# Reshaping a minibinder's interface with a UspA domain-containing protein

The target is a UspA domain-containing protein from Catellatospora chokoriensis.

Target sequence: MRGLRWKQCEQPVTALRRAAWHGYLAVIAGLAPALRDVSTPDEQVTAEFAALGAHLHVHAGLWGEDGLRLVAVAARADAMFVAGDRTGSMVLTRALARRLFILSRSTPTRSQGGEDRPRPSGAAG

Starting binder sequence: MKRKSFEELLEKLKKILSKEFPDYADEFDKFFSEFEGKDASIEALVEFLDEIFEILENNEEKNSEYLDDFKDLFEMLFEYMAKQ

A model of the two together, with the target as the first chain:
């Protein structure tokens, strides 16, 4: 069965949301706990940042400008950790988690006119 | 004291999910009853959250309607997970 093989019929919007959801879970279950626990070896925290960075980089095209921002914020959080600023790193890590969650629930409207498009955040609501 | 905070998180999560997705209430009850009788693991909660993604996708028309409730919940989730 060539040419008809696919695992699941995943729409582009679902792929966008799934990548954001998986990024969110990686932050809350991997990166944030590792950062919080001061006894975590630095190399383990660095590995969590590297894994998150790779995930964000691979999927950044799905999120447009938000993808570029996510990559930059993750890199800055990593740099703050390397510089010894764990509090600042955690603040940015929380911002990453919040943004990834919002993206996982977003309804992208790229082809609409500019007049009445949904906001990417529902917090103003 | 962590146990009390975790139980509050799970109760709020169950309430929101059952309110917004009543067709899945039995699935939620089964999942959360396993947590009430044992020490919950972060891994089990993350696996459950990964599974509910499909429920969220099947109800995407509601995303803007429940987002604020879920944002508050996921702030609590972040704080709990970060303290482990």
């Amino acid at each position: 069965m060539r040419g008809l093989r696919w695992k699941q019929c995943e729409q582009p919007v679902t792929a966008l949301r799934r990548a954001a959801w998986h990024g969110y879970l990686a932050v809350i279950a991997g990166l944030a706990p590792a950062l919080r626990d001061v006894s975590t070896p630095d190399e383990q925290v660095t590995a969590e940042f590297a894994a998150l960075g790779a995930h964000l980089h691979v999927h950044a095209g799905l999120w447009g400008e938000d993808g570029l921002r996510l990559v930059a914020v993750a890199a800055r959080a990593d740099a703050m950790f390397v510089a010894g600023d764990r509090t600042g790193s955690m603040v940015l890590t929380r911002a990453l988690a919040r943004r990834l969650f919002i993206l996982s629930r977003s309804t992208p409207t790229r082809s609409q006119g500019g007049e009445d498009r949904p906001r990417p955040s529902g917090a103003a609501g | 004291m962590k146990r009390k905070s975790f139980e509050e998180l799970l109760e709020k999560l169950k309430k929101i999910l059952s309110k917004e997705f009543p067709d899945y209430a039995d699935e939620f009850d089964k999942f959360f009853s396993e947590f009430e009788g044992k020490d919950a693991s972060i891994e089990a909660l993350v696996e459950f959250l990964d599974e509910i993604f499909e429920i969220l996708e099947n109800n995407e028309e509601k995303n803007s309607e429940y987002l604020d409730d879920f944002k508050d919940l996921f702030e609590m989730l972040f704080e709990y997970m970060a303290k482990q």

All structures and effects on binding described here are computed predictions, not laboratory measurements.

## The contact faces of binder helices 3 and 4

Design 1. Asp50, on binder helix 3, forms a hydrogen bond with target His22. Is binding preserved in the D50Y variant?

Result: No, predicted binding is greatly reduced, and the starting sequence remains the baseline. The variant has no reliable placement on the target. A bulky tyrosine probably cannot reproduce the short aspartate's hydrogen-bond geometry.

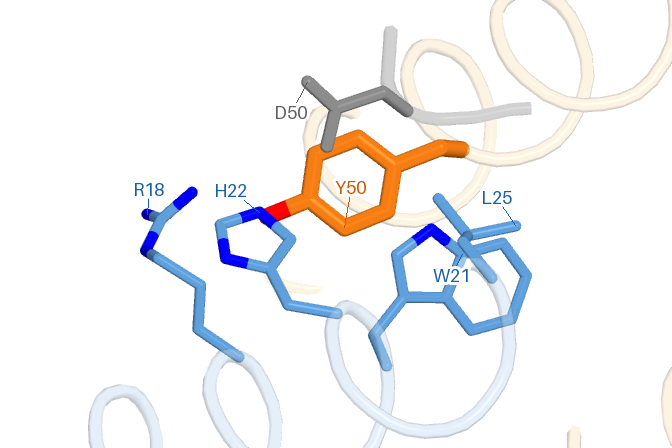
D50Y laid onto the baseline's pose, with the old side chain gray, the new one orange, and target Arg18, Trp21, His22 and Leu25 blue. Each close-up shows one of several predicted models, with close polar atoms joined by dashes; the discussion ignores those that don't recur across predictions.

Design 2. Phe78, on binder helix 4, nestles among target Ile28, Ala32, Met90, Thr93, Arg94 and Ala97. Would you expect F78M to help the binder engage the target?

Result: No, it is predicted to hinder engagement severely, and no trustworthy complex emerges. Methionine is also hydrophobic, so the ring's broad, rigid shape may be what this patch needs.

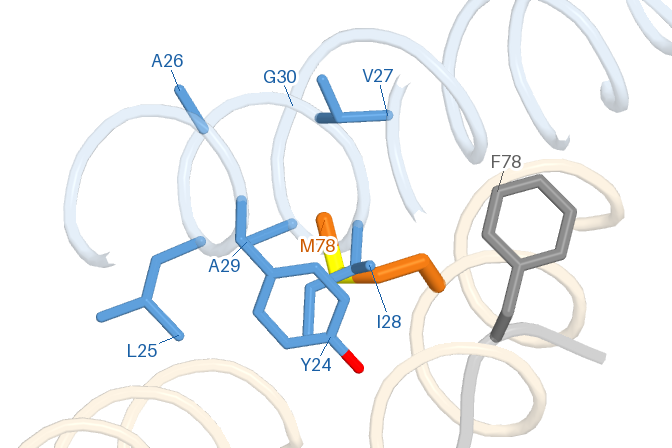
F78M overlaid on the baseline's pose, near target Tyr24, Ile28 and Ala29.

Design 3. Binder Lys71 lies against target Phe101, while binder Phe78 occupies the patch around target Ile28. Do K71I and F78I together give the target a stronger partner than the baseline?

Result: No, a far weaker one is predicted, with no dependable pose. Branched isoleucine may fill the ring's space poorly, though either swap could be responsible.

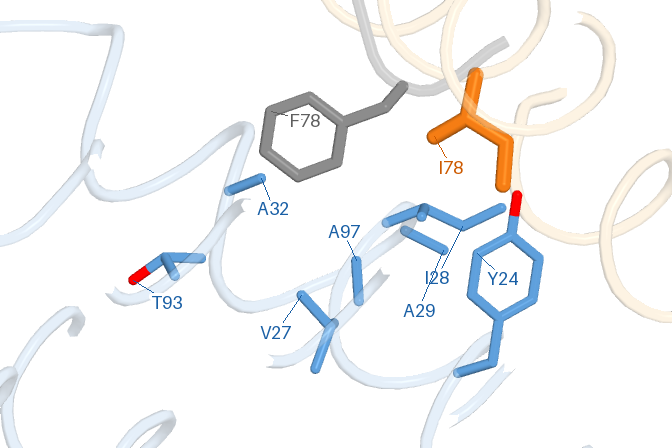
F78I laid onto the baseline's pose, among target Ile28, Ala32, Thr93 and Ala97.

## Along the target's arginines

Design 4. Glu54, on binder helix 3, makes a salt bridge with target Arg18. How does binding shift, if at all, with E54W?

Result: Predicted binding shifts downward, and the new contacts are uncertain. Tryptophan can stack against arginine, but that possibility apparently does not repay the loss of the negative charge.

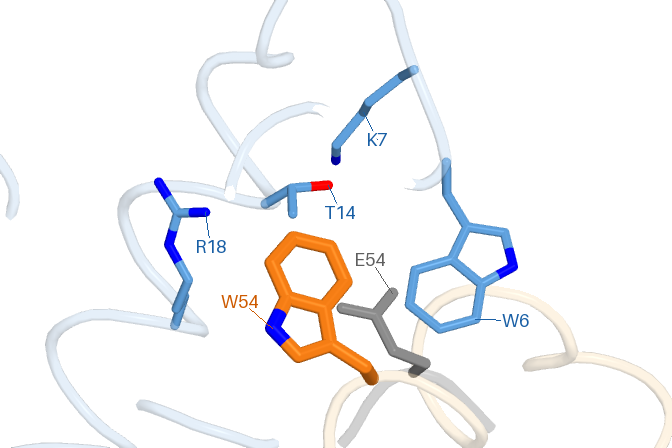
E54W with target Trp6, Lys7, Thr14 and Arg18.

Design 5. Glu57, on the same helix, rests against target Thr14, hydrogen-bonds to it, and forms salt bridges with target Arg17 and Arg105. What does E57I do to affinity?

Result: It lowers computed affinity sharply, leaving no convincing bound arrangement. Isoleucine's side chain offers neither charge nor hydrogen bonding, which likely undoes this polar network.

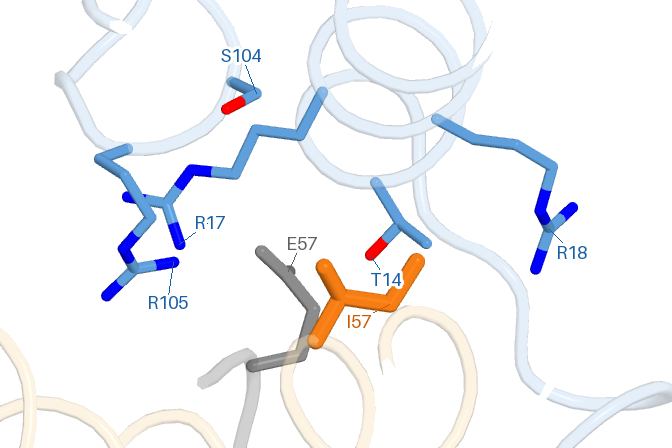
E57I beside target Thr14, Arg17 and Arg105.

Design 6. On binder helix 4, Glu75 forms salt bridges with target Arg94 and Arg98, and Lys83 only grazes target Arg36. Is binding preserved with E75Q and K83F?

Result: No, modelled binding is much reduced, and the pose is unresolved. Both swaps remove a charge, and phenylalanine adds a greasy ring at the interface's edge, but their effects cannot be separated.

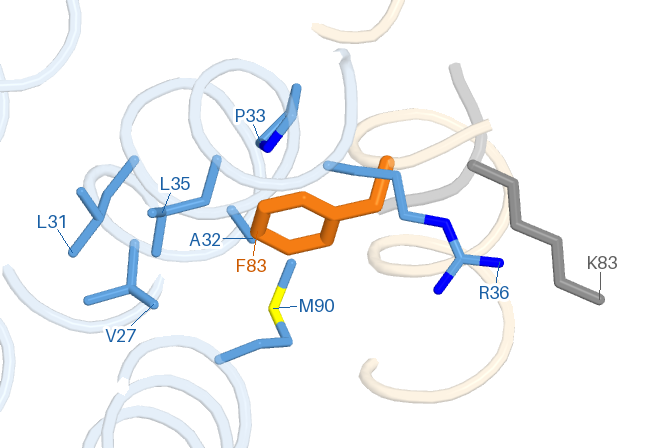
K83F overlaid on the baseline's pose, near target Pro33, Arg36 and Met90.

Design 7. Binder Lys83 sits near the chain's end, just within reach of target Arg36. Would you expect K83R alone to help engagement?

Result: No, it is expected to hinder it, and the binder cannot be placed reliably. The positive charge is retained and the original contact was faint, so the contacts do not explain the loss.

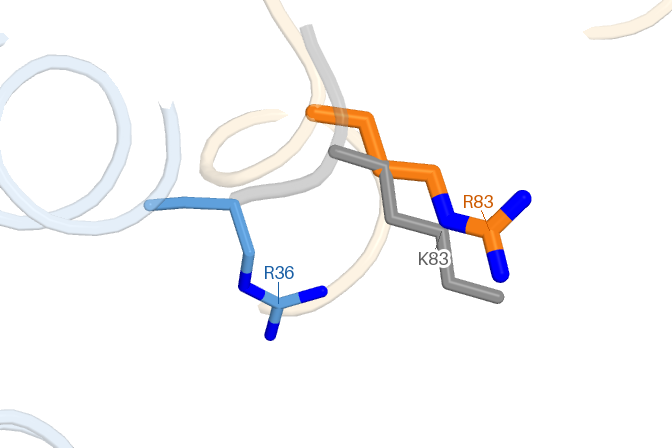
K83R with target Arg36.

## The middle of binder helix 4

Design 8. Binder Phe74 meets the aromatic rings of target Trp21, Tyr24 and Phe101, and binder Phe78 lies a turn away, against target Ile28 and its neighbors. Do F74M and F78N make a stronger partner?

Result: No, the prediction is a much weaker one, without a credible pose. Losing both rings and putting a polar amide in a largely nonpolar patch probably spoils the fit, although neither swap is tested alone.

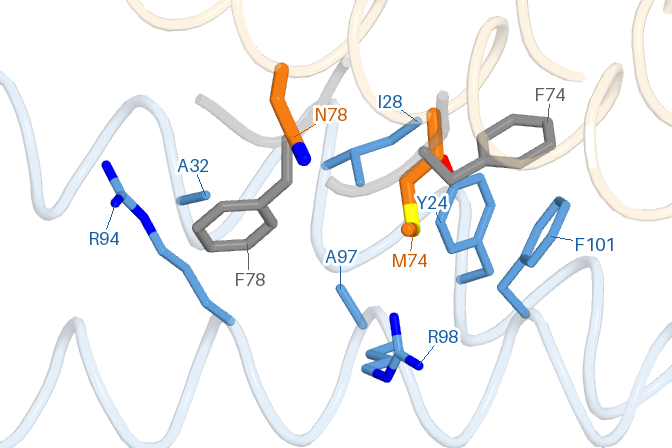
F74M and F78N among target Tyr24, Ile28, Ala97 and Phe101.

Design 9. Binder Glu75 pairs its negative charge with target Arg94 and Arg98. How does binding shift, if at all, with E75M?

Result: It shifts upward in the prediction, and E75M enters the baseline. Met75 lies against target Arg94, Ala97 and Arg98. Binder Ile42 now reaches target Ala29, and binder Ala82 reaches target Met90. Binder Phe78 trades target Met90 for Val27, while binder Leu67 leaves target Phe101.

Arginine has a hydrocarbon stem beneath its charged tip. Methionine may suit those stems and the adjacent alanine better than glutamate does, since exposed salt bridges compete with water.

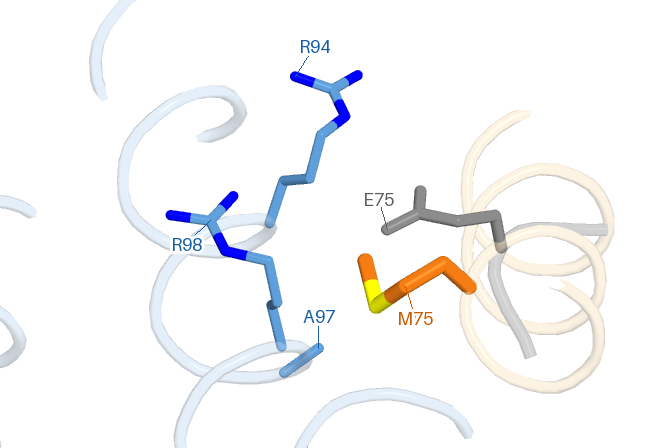
E75M beside target Arg94, Ala97 and Arg98.

Design 10. Binder Phe78 now contacts target Val27, Ile28, Ala32, Thr93, Arg94 and Ala97. What does F78Y do to affinity?

Result: Predicted affinity falls steeply, and no reliable complex forms. An aromatic ring alone seems insufficient: tyrosine's extra hydroxyl may crowd the site or be buried without a hydrogen-bond partner.

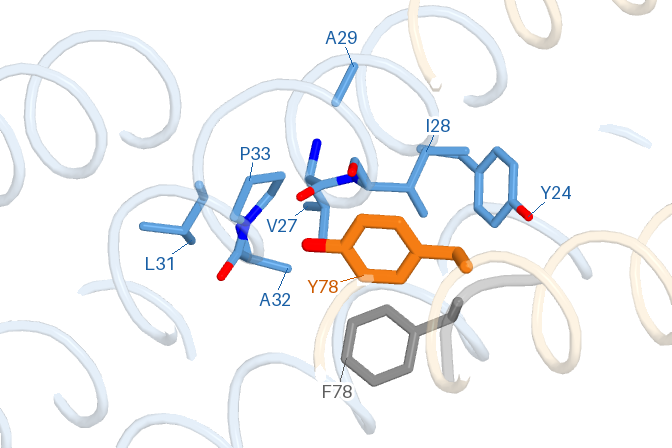
F78Y laid onto the baseline's pose, near target Val27, Ile28 and Ala32.

## Around target Phe101 and Arg105

Design 11. Binder Glu57 still bonds with target Thr14, Arg17 and Arg105, and binder Phe70 leans on target Phe101. Is binding preserved with E57F and F70E?

Result: No, computed binding is greatly reduced, with no dependable placement. As with E57I, losing the polar network is a plausible cause, but putting a charge at position 70 may also contribute.

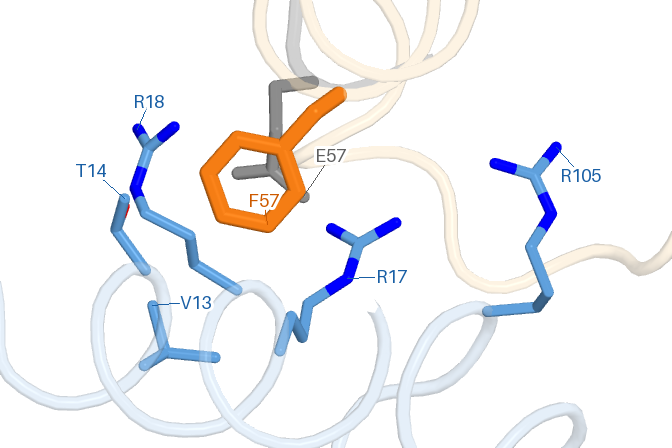
E57F with target Thr14, Arg17, Arg18 and Arg105.

Design 12. Leu56, on binder helix 3, fits against target Trp21 and Arg105. Would you expect L56R to help engagement?

Result: No, it is predicted to hinder engagement badly, and its contacts cannot be read with confidence. Arginine probably disrupts a compact hydrophobic contact while bringing positive charge close to target Arg105.

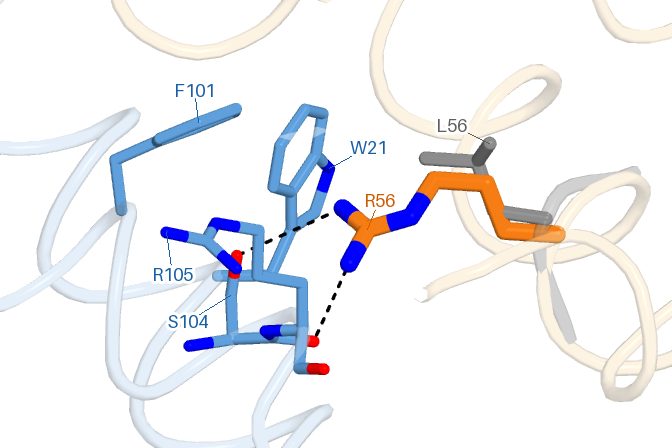
L56R among target Trp21, Phe101, Ser104 and Arg105.

## The edges of the interface

Design 13. Ile42, on binder helix 3, touches target Ala29, while Asp72, on helix 4, has no lasting target contact. Do I42R and D72N give the target a stronger partner?

Result: Yes, a stronger one is predicted, and both swaps join E75M in the baseline. Arg42 keeps the contact with target Ala29 and adds a hydrogen bond to its backbone, while Asn72 remains unengaged.

Binder Lys71 gains a backbone hydrogen bond to target Tyr24, and binder Met75 and Phe78 gain contact with target Ile28 and Ala29, respectively. Close packing is lost between binder Glu60 and target Arg17, binder Phe70 and target Phe101, and binder Lys71 and target Ile102. The long arginine's hydrogen bond is a plausible source of the gain, but neither swap is isolated.

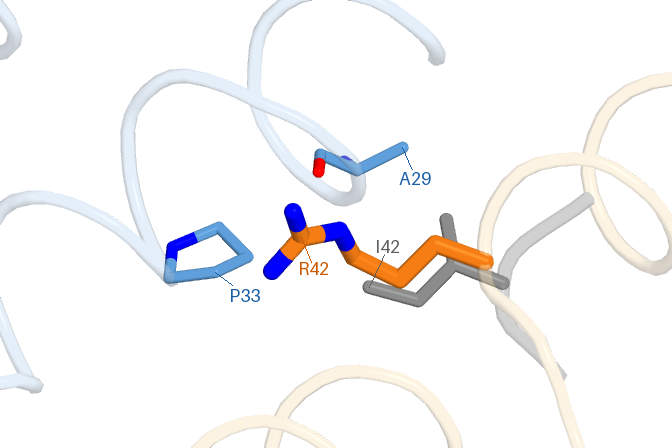
I42R beside target Ala29 and Pro33.

Design 14. Asn63, in the loop between binder helices 3 and 4, makes no persistent target contact in this baseline. How does binding shift, if at all, with N63S?

Result: Modelled binding shifts downward, so Asn63 stays. Ser63 does form a hydrogen bond with target Arg105, so the contacts do not explain the decline. A change in the loop's preferred shape is one possibility.

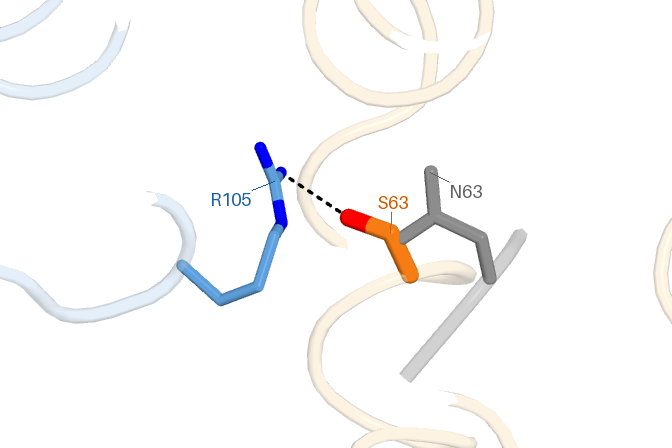
N63S with target Arg105.

## Along the target helix from Trp21 to Ala29

Design 15. Binder Phe78 now rests on target Ile28 and Ala29. What does F78M do to affinity in this setting?

Result: It again lowers predicted affinity sharply. Met78 touches the same target residues, and binder Lys83 comes close to the similarly charged target Arg36. Repulsion may contribute, but the losses with every replacement at position 78 suggest that phenylalanine's particular shape and nonpolar surface matter.

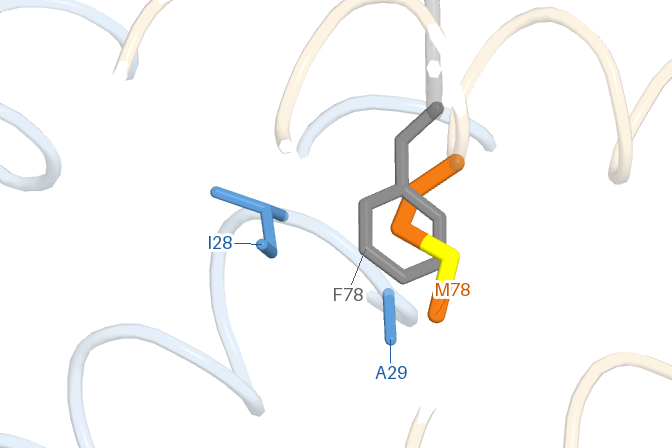
F78M beside target Ile28 and Ala29.

Design 16. Leu49, on binder helix 3, lies against target Leu25 and makes a backbone hydrogen bond to target Trp21. Is binding preserved with L49Q?

Result: No, it is predicted to be far weaker, and the pose becomes uncertain. Glutamine could in principle keep a backbone bond, so the likelier cost is a polar amide in place of the leucine-to-leucine contact.

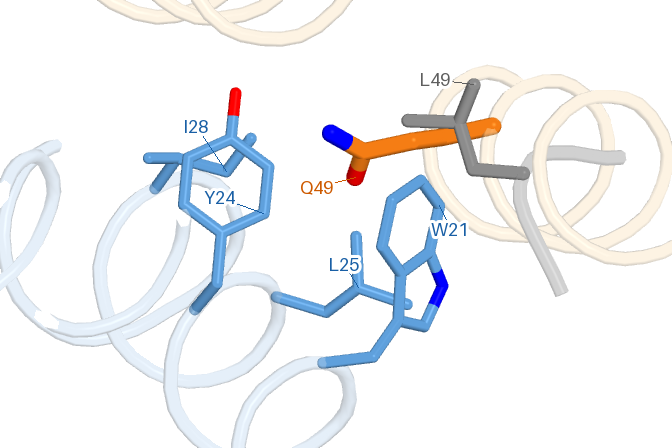
L49Q overlaid on the baseline's pose, near target Trp21, Tyr24, Leu25 and Ile28.

Design 17. Phe70, on binder helix 4, now only brushes target Tyr24 and Phe101. Would you expect F70L to help engagement?

Result: Yes, it is predicted to help, and F70L joins the baseline. Leu70 merely skims target Tyr24, so direct contacts do not account for the gain. The smaller, helix-friendly leucine may let the binder settle more comfortably while keeping this position hydrophobic.

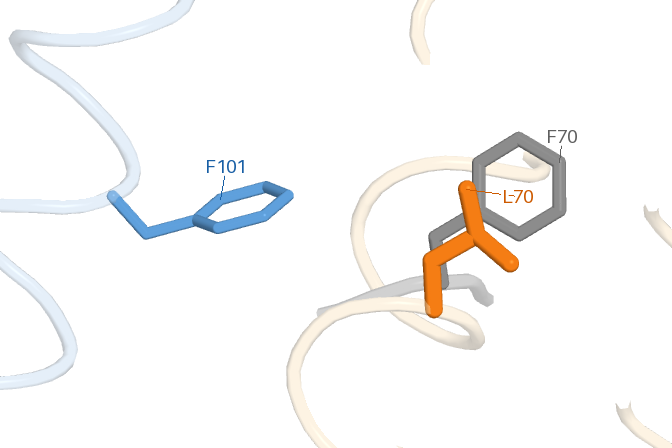
F70L with target Phe101.

## The whole interface

The best design carries I42R, F70L, D72N and E75M. It is predicted to bind far better than the starting sequence, and its interface is modelled with confidence.

Final binder sequence: MKRKSFEELLEKLKKILSKEFPDYADEFDKFFSEFEGKDASREALVEFLDEIFEILENNEEKNSEYLDDLKNLFMMLFEYMAKQ

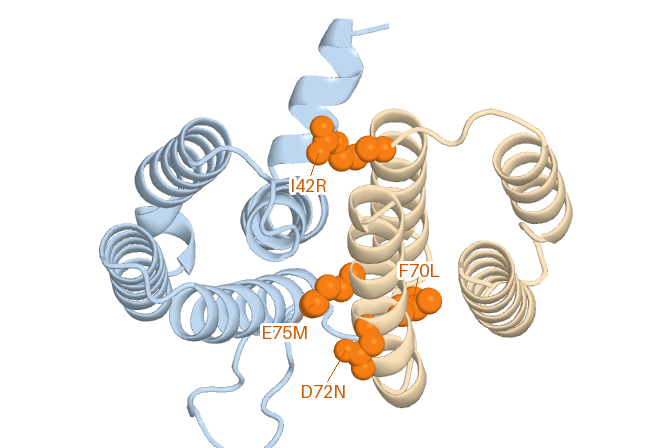
The final complex, with the target pale blue, the binder pale orange, and the side chains changed by I42R, F70L, D72N and E75M as orange spheres.

The predictions favor a closely fitted hydrophobic center. Binder Phe78 covers target Ile28 and Ala29, binder Phe74 meets target Trp21 and Tyr24, and binder Leu49 sits on target Leu25. Binder Phe53, never swapped, joins Leu56 against target Trp21. Methionine is preferred to glutamate at binder position 75, where it ends up against target Ile28, and leucine to phenylalanine at the lightly engaged position 70.

They also favor acidic side chains along binder helix 3: Asp50 for target His22, Glu54 for target Arg18, and Glu57 for target Thr14, Arg17 and Arg105. At the edge, binder Arg42 bonds to the backbone of target Ala29, though its predicted benefit is seen only alongside D72N.

The predictions argue against replacing binder Phe78, even with similar residues, putting polar or charged groups at positions 49 and 56, or trading those helix 3 acids for hydrophobic side chains. They also favor leaving binder Asn63 and Lys83 in place, since even mild swaps at these outlying positions weaken computed binding.